# Side-chain replacements in a minibinder against a TonB C-terminal domain

A proline set in a β-strand marks this site, with several side chains of the starting binder gathered around its ring. It belongs to the target, a TonB C-terminal domain-containing protein from Alphaproteobacteria. Every structure and outcome here is computed, and none rests on a binding measurement.

Target sequence: MLHLIAMAAAAVSSASTIQAAPAPALTRVEWVATPTGQDIANVYPPTAVAAGKSGAVLLDCKVATEGSLEACQVEIEDPVGLEFGLAALELAPLFKMAAKAPDGSDVAGRTIRIPIMFQIVTTGD

Starting binder, 76 residues: NKKDYGELRGKAGFSAEEMEIAQEIFDVLYLNKELSPEEKLRRLKEIYERTPKSSEELREFLEGFMKKLEEIIAAQ

Predicted structure:
């Protein structure tokens, strides 16, 4: 009767699959360039001007390696039907952030949600 | 008599503090679907009190939405 004494040094091999969690969306950035008030006025939808309507847009964008925005999508558009979302997308090329966030992390490949506000101020009546 | 449209304004590209405020405004107005008009108004008033007076565009935006919500509530 053969007794095999296996001295199992249980080396626990952790063959963990290393998956990078998606980086959280950026909340703090250093802007190098942003749209001016004139840039916003220039893209203000003519249909919204005619209707006397202000608007709100939330863009969801990816950040390119040079700190510009890419692949922007309209997450919120209010009111709908006045082209505020399209106007906001016309502003997207005017944004540029520093390559590093204030916490020292790289911005490239991350996402950012960008609030954009369109306002009409009436002075008559 | 048509209403005169005076000035087209807006804000894009917020400072870090203003970005947090603007995102909170959007959460209250659009993203939290459980809020009543009364609760939205209450939360916008709290945000308004925390919004620096130097943040004129954010304060104007808040004032506009608070007025709209007051009108909605009064019509109920």
């Amino acid at each position: 009767m053969l007794h095999l004494i296996a001295m199992a040094a249980a080396a626990v091999s952790s063959a963990s699959t290393i998956q990078a969690a998606p980086a959280p969306a950026l909340t703090r950035v250093e802007w190098v360039a942003t749209p001016t008030g004139q840039d916003i006025a220039n893209v203000y939808p003519p249909t919204a001007v005619a209707a006397g309507k202000s608007g709100a847009v939330l863009l969801d964008c990816k950040v390119a390696t040079e700190g510009s925005l890419e692949a922007c999508q309209v997450e919120i558009e209010d009111p709908v039907g006045l082209e505020f979302g399209l106007a906001a997308l016309e502003l997207a090329p005017l944004f540029k952030m520093a390559a590093k966030a204030p916490d020292g992390s790289d911005v490239a490949g991350r996402t950012i949600r960008i609030p954009i506000m369109f306002q009409i101020v009436t002075t008559g009546d | 008599n048509k209403k005169d449209y005076g000035e087209l304004r807006g804000k894009a590209g917020f400072s870090a503090e203003e970005m947090e405020i603007a995102q909170e405004i959007f959460d209250v107005l659009y993203l939290n679907k459980e809020l009543s008009p009364e609760e939205k108004l209450r939360r916008l008033k709290e945000i308004y009190e925390r919004t620096p007076k130097s943040s004129e565009e954010l304060r104007e935006f808040l004032e506009g939405f608070m007025k709209k919500l007051e009108e909605i509530i009064a019509a109920q």

That proline is target Pro115. The binder's first helix lies across it and reaches target Ala56 and Asp78, while the third helix covers target Met117. A short binder strand and the loop before it form backbone hydrogen bonds with target Met117, Gln119 and Val121. Each round makes two replacements in the incumbent, the best binder so far, and is judged against it.

## Round 1: tryptophan in place of Leu58, threonine in place of Phe65

Predicted affinity falls, and the starting design remains the incumbent. In the binder's third helix, Trp58 rests on target Met117 as leucine does, gaining no partner for its bulk. Thr65 gives up a faint touch on target Asp78, and binder Phe14 loses Met117.

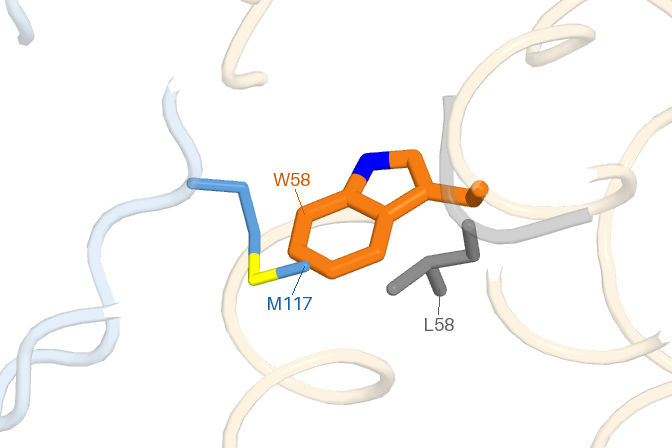
Tryptophan in place of Leu58 beside target Met117, with the old side chain gray, the new one orange and target residues blue. In every panel, a dashed line is a polar contact in that particular model; a bond that most other predictions lack is treated as absent in the text.

## Round 2: tyrosine in place of Phe14, phenylalanine in place of Met19

This variant is predicted to bind better and becomes the incumbent. In the first helix, Phe19 keeps methionine's contacts with target Trp31 and Pro115 and adds Thr27, Ile112 and Ile114, suggesting that a ring fills this largely nonpolar patch more fully. Binder loop residue 14 trades a hydrogen bond with target Trp31 for one to the Pro115 backbone and leaves Met117. Either replacement could carry the gain.

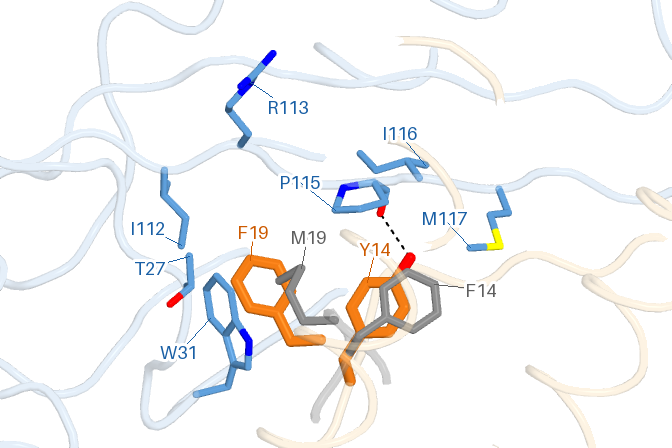
Phenylalanine in place of Met19 and tyrosine in place of Phe14, with target Trp31, Ile112 and Pro115.

## Round 3: tryptophan in place of Tyr14, phenylalanine in place of Tyr30

Predicted binding is weaker, so both tyrosines stay. Binder Trp14 preserves the hydrogen bond to target Pro115 and adds contact with Met117. In the first helix, Phe30 still covers target Ala56, Ile76 and Asp78, but has no hydroxyl to donate a hydrogen bond to the aspartate, a plausible source of the loss.

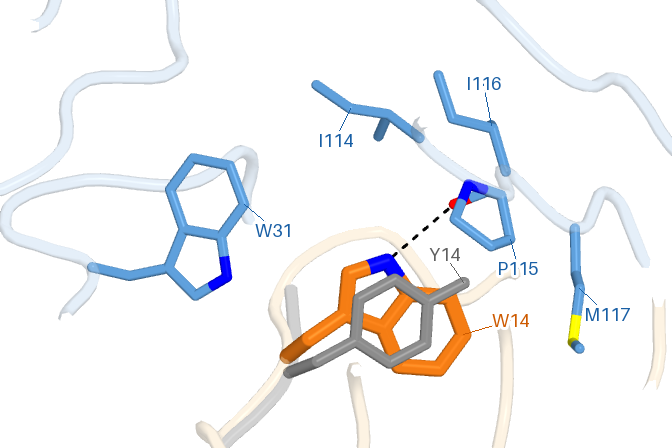
Tryptophan in place of Tyr14, near target Trp31, Pro115 and Met117.

## Round 4: proline in place of Ala16, histidine in place of Tyr30

Predicted affinity decreases sharply, and the incumbent stands. The binder's shorter His30 loses both the hydrogen bond to target Asp78 and contact with Ala56. Binder Pro16, early in the first helix, only grazes the target, as alanine does. The missing bond is again a suspect, though proline may also constrain the backbone.

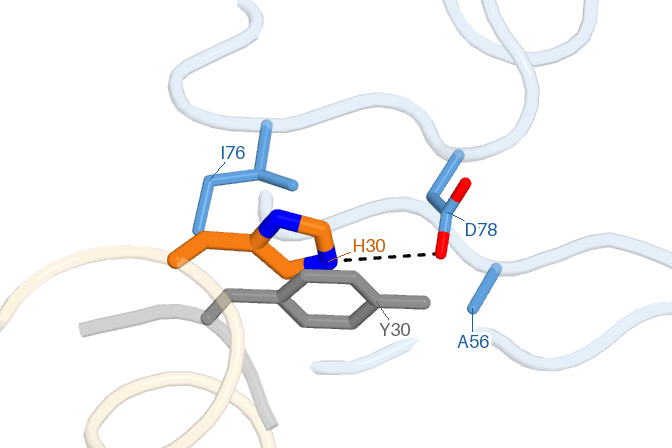
Histidine in place of Tyr30, with target Ala56, Ile76 and Asp78.

## Round 5: isoleucine in place of Ala22, valine in place of Phe26

The design is predicted to bind far worse and is set aside. Both positions lie in the first helix, where Phe26 spans target Ala56, Val57, Leu58, Pro115 and Met117. Valine reaches only target Leu58. Binder Ile22 keeps target Pro115 and adds Met117, apparently too little to make up for the broad ring.

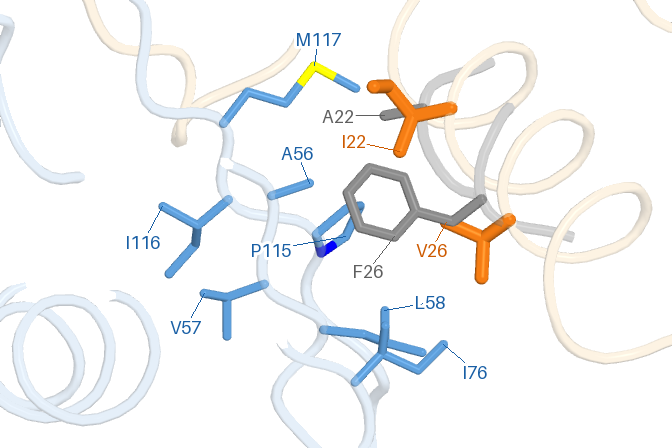
Valine in place of Phe26 and isoleucine in place of Ala22, with target Ala56, Leu58 and Pro115.

## Round 6: methionine in place of Phe19, isoleucine in place of Phe26

Predicted binding is much weaker, and both phenylalanines stay. Binder Met19 retains only target Ile112 and Pro115, while Ile26 retains only target Ala56 and Pro115. Both new side chains are hydrophobic, so the likely shortfall is in size and shape.

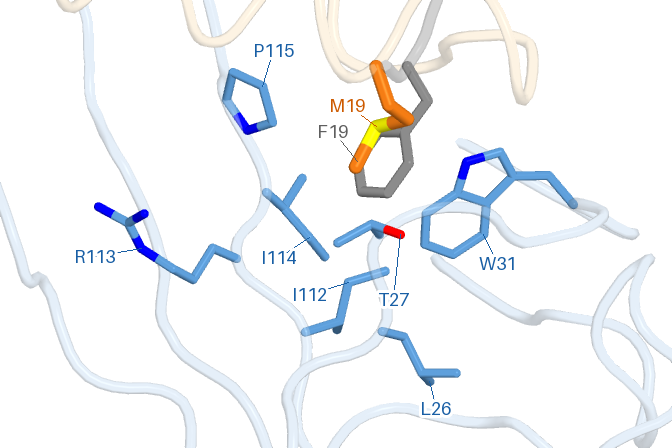
Methionine in place of Phe19, among target Trp31, Ile112 and Pro115.

## Round 7: tyrosine in place of Ala22, valine in place of Phe26

Predicted affinity falls steeply, and neither replacement is kept. Binder Tyr22 and Val26 both meet target Pro115 and Met117, but valine misses Ala56 and Val57. Binder Tyr14 also loses its hydrogen bond. A ring one helical turn away seems unable to stand in for Phe26.

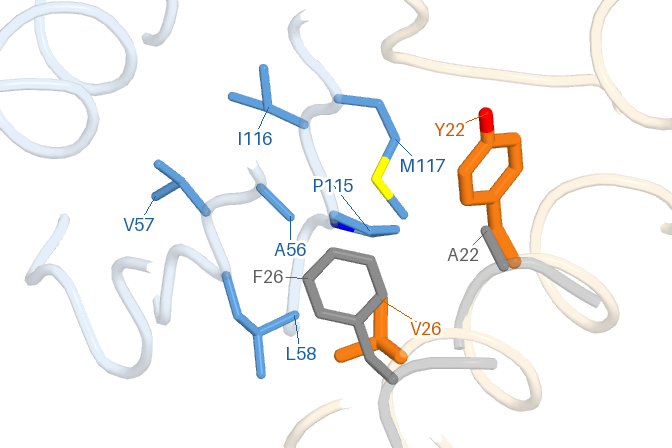
Valine in place of Phe26 and tyrosine in place of Ala22, with target Ala56, Pro115 and Met117.

## Round 8: tryptophan in place of Tyr5, lysine in place of Phe65

Predicted affinity rises, making this the incumbent. In the third helix, Lys65 exchanges phenylalanine's contact with target Ala56 for a salt bridge to Asp78, and binder Phe61 picks up Ala56. Trp5, in the binder's opening loop, only brushes the target, much like tyrosine. The charge pair is the likelier cause, although it is not tested alone.

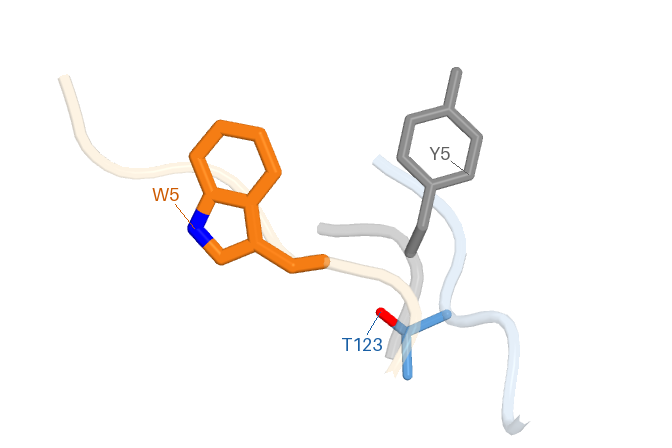
Tryptophan in place of Tyr5, with target Thr123.

## Round 9: proline in place of Leu8, leucine in place of Phe26

The variant is predicted to bind much worse and is dropped. In the binder strand, Pro8 keeps target Tyr44 and Val49 but loses Ala41 and Ile120; proline also generally suits strands poorly. Binder Leu26 misses target Ala56 and Val57. Two hydrophobic patches thin out together, and either could explain the result.

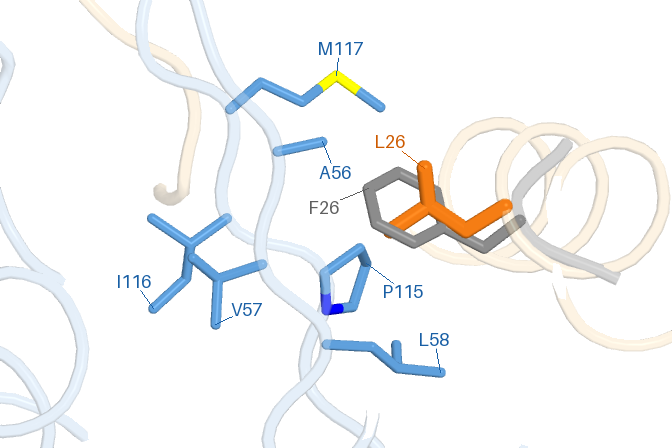
Leucine in place of Phe26, with target Ala56, Val57, Leu58 and Pro115.

## Round 10: leucine in place of Gln23, tyrosine in place of Leu31

Predicted affinity decreases, leaving the incumbent unchanged. In the first helix, Leu23 gives up a hydrogen bond to the target Arg113 backbone but lies against Thr27, Arg113 and Pro115. Binder Tyr31 loses leucine's hold on target Leu58 and Ile76 and merely skims Glu75 and Arg113, perhaps because the ring fits that spot poorly.

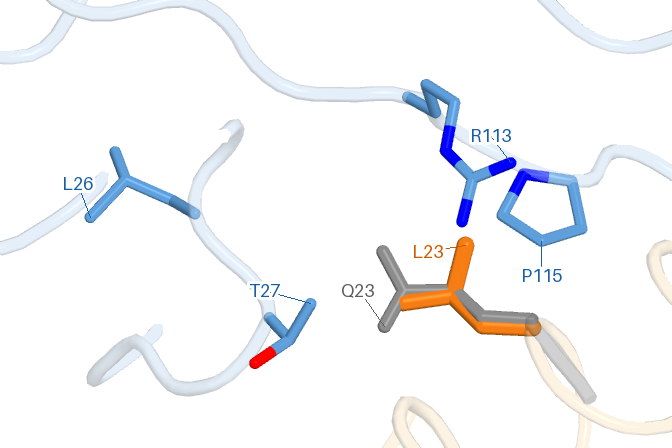
Leucine in place of Gln23, beside target Thr27, Arg113 and Pro115.

## Round 11: arginine in place of Tyr14, valine in place of Phe19

Predicted binding is far weaker, so the aromatic pair stays. Binder Arg14 finds no lasting partner, whereas tyrosine touches and hydrogen-bonds to target Pro115. Binder Val19 keeps just a trace of contact with target Trp31. A flexible, charged chain and a short, branched one appear ill suited to covering this nonpolar surface.

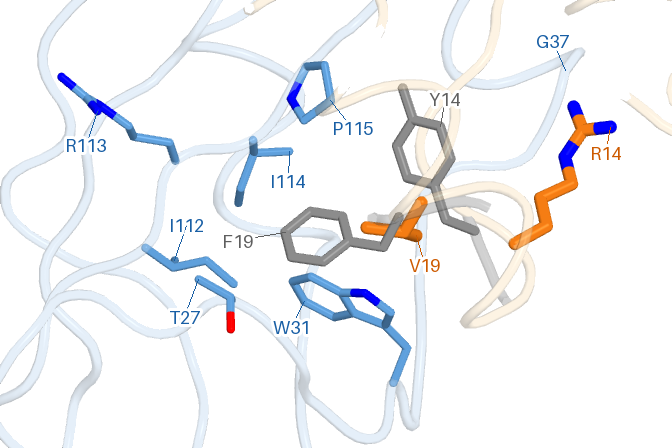
Valine in place of Phe19 and arginine in place of Tyr14, with target Trp31, Ile112 and Pro115.

## Round 12: tyrosine in place of Arg9, tyrosine in place of Phe61

Predicted affinity falls by a wide margin, and the incumbent holds. In the binder strand, Tyr9 keeps the backbone bond to target Gln119 and adds packing there. In the third helix, Tyr61 keeps target Met117 but loses Ala56 and Gln119, and binder Lys65 loses its salt bridge. The added hydroxyl at 61 may disturb how this helix sits.

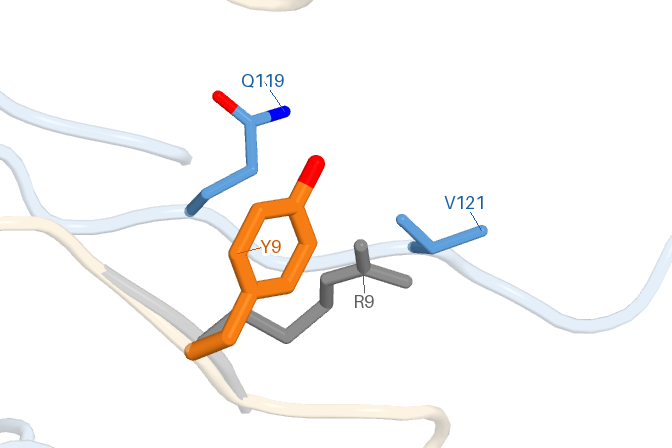
Tyrosine in place of Arg9, alongside target Gln119 and Val121.

## Round 13: glutamate in place of Asp4, tyrosine in place of Phe19

Predicted affinity is about the same, and the incumbent is retained. Binder loop residue Glu4 loses contact with target Thr123. Binder Tyr19 gains a hydrogen bond to the target Arg113 backbone while losing Trp31 and Ile114. The changes may offset one another, and either ring seems acceptable at 19.

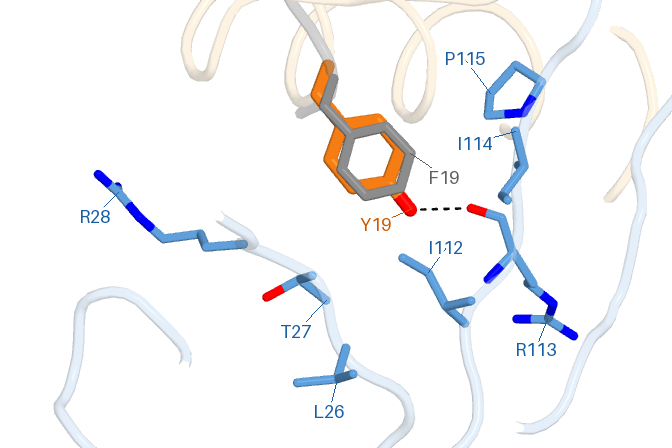
Tyrosine in place of Phe19, with target Thr27, Ile112, Arg113 and Pro115.

## Round 14: leucine in place of Gly13, methionine in place of Lys65

This design is predicted to bind far worse and goes no further. The binder's uncharged Met65 cannot form the salt bridge to target Asp78 and has no stable contact. Leu13 makes only glancing contacts from its loop, while its neighbors Ala12 and Tyr14 lose packing against target Ile116 and Pro115, respectively. Both the charge and glycine's backbone freedom may matter.

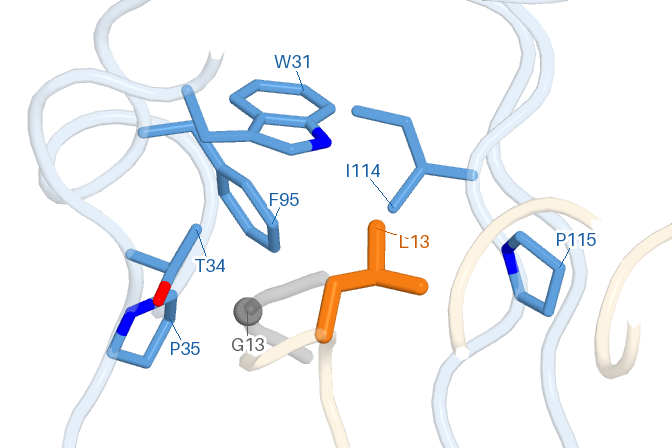
Leucine in place of Gly13, near target Trp31, Thr34 and Pro115.

## Round 15: leucine in place of Ala16, leucine in place of Phe61

Predicted binding is weaker, and neither leucine is kept. Binder Leu16 gains contacts with target Arg28, Val29 and Pro102. Binder Leu61, however, loses target Ala56 and Gln119, and the binder's Leu58 comes off target Met117. Looser packing along the third helix probably outweighs the new contacts.

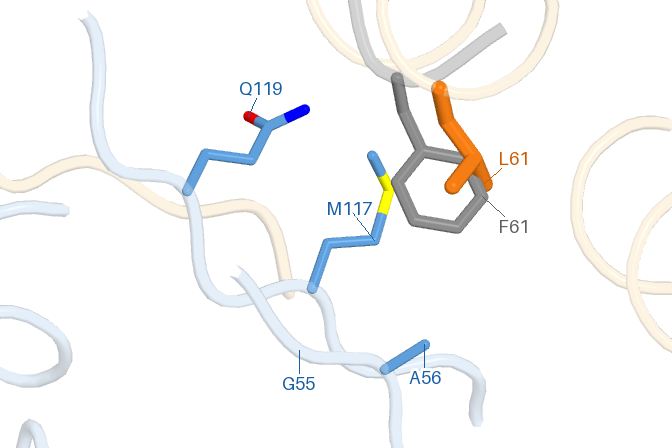
Leucine in place of Phe61, with target Ala56, Met117 and Gln119.

## Round 16: valine in place of Arg9, methionine in place of Gly10

Predicted affinity decreases, so the binder strand stays as it is. Val9 preserves arginine's backbone bond to target Gln119 and contact with Val121. Met10 reaches target Ile40, Ala41 and Tyr44, a fuller contact than glycine's, while binder Leu8 loses target Val49. Crowding is possible, but the contacts do not clearly explain the outcome.

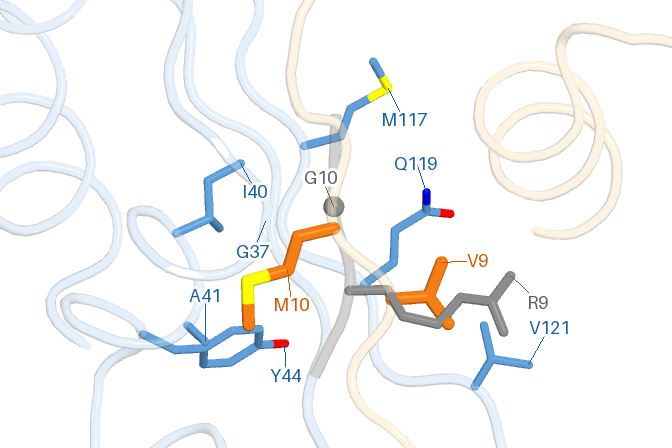
Methionine in place of Gly10 and valine in place of Arg9, with target Ile40, Tyr44 and Gln119.

## Round 17: asparagine in place of Asp4, leucine in place of Ala12

The variant is predicted to bind worse and is not carried forward. Binder Asn4 still touches target Thr123. In the loop after the binder strand, Ala12 nestles against target Pro35, Ile40 and Ile116, and leucine loses all three. The space there is probably too small for it.

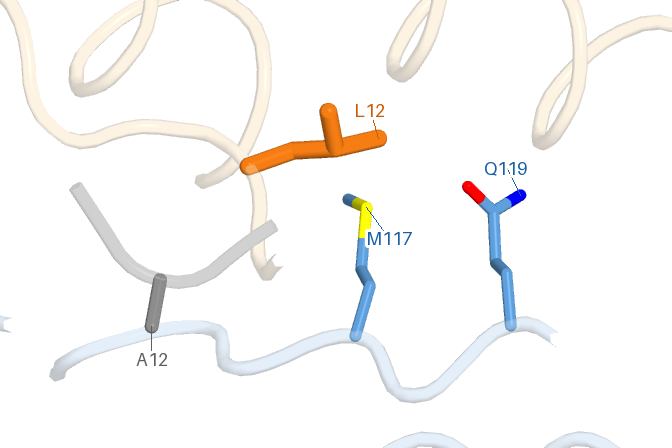
Leucine in place of Ala12, with the old binder overlaid on the new pose and target Met117 and Gln119 drawn.

## Round 18: leucine in place of Gln23, isoleucine in place of Leu58

Predicted binding is stronger, and this variant becomes the incumbent. Binder Leu23 again trades a hydrogen bond for packing against target Thr27 and Arg113. Binder Ile58 keeps target Met117, and the adjacent Glu57 gains a backbone hydrogen bond to target Gln119. Since round 10 also has Leu23, the opposite outcomes point to its companions: Tyr31 may hurt, Ile58 may help, or both.

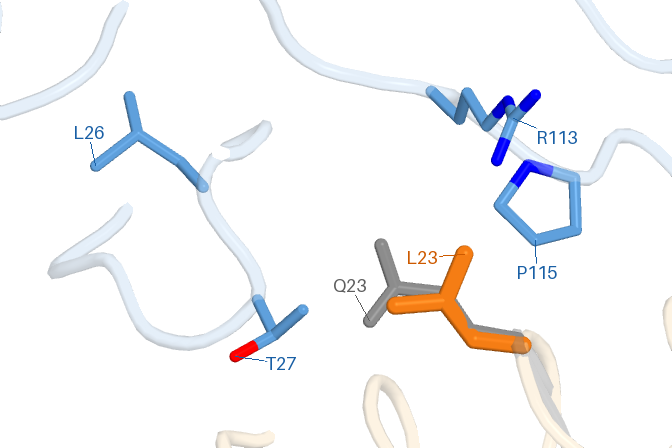
Leucine in place of Gln23, with target Leu26, Thr27, Arg113 and Pro115.

## The resulting design

The best design overall comes from round 18. It differs from the start by Trp5, Tyr14, Phe19, Leu23, Ile58 and Lys65, is predicted to bind far better, and has a confidently modelled interface.

Final binder: NKKDWGELRGKAGYSAEEFEIALEIFDVLYLNKELSPEEKLRRLKEIYERTPKSSEEIREFLEGKMKKLEEIIAAQ

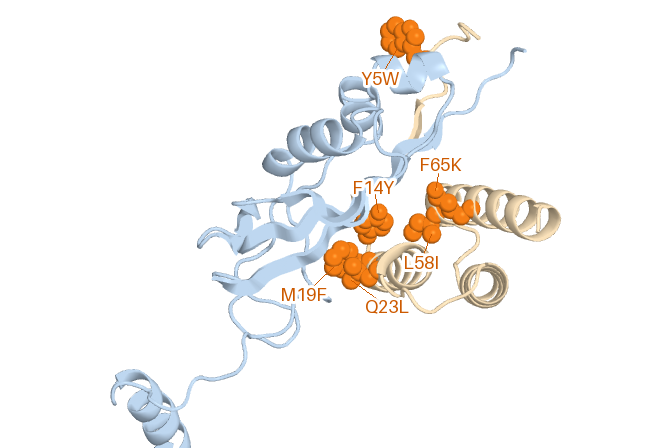
The final complex, with the target pale blue, the binder pale orange and side chains that differ from the start as orange spheres.

## What this target wants from a binder

Because replacements come in pairs, preferences at single positions are inferences. The predictions favor aromatic rings around target Pro115: tyrosine at binder position 14, phenylalanine or tyrosine at 19, and phenylalanine at 26. Every variant with an aliphatic residue at 26 is predicted to bind far worse. Leucines at binder positions 8, 23 and 31 extend the nonpolar surface, and binder Ile58 and Phe61 cover target Met117.

The favored polar contacts are a hydrogen bond from binder Tyr30 and a salt bridge from binder Lys65, both to target Asp78, together with backbone pairing along target Met117, Gln119 and Val121.

The predictions also favor keeping binder Gly10, Ala12 and Gly13 small. They argue against proline in the binder strand, tyrosine at 31 or 61, removing the rings around Pro115, and depriving Asp78 of either partner.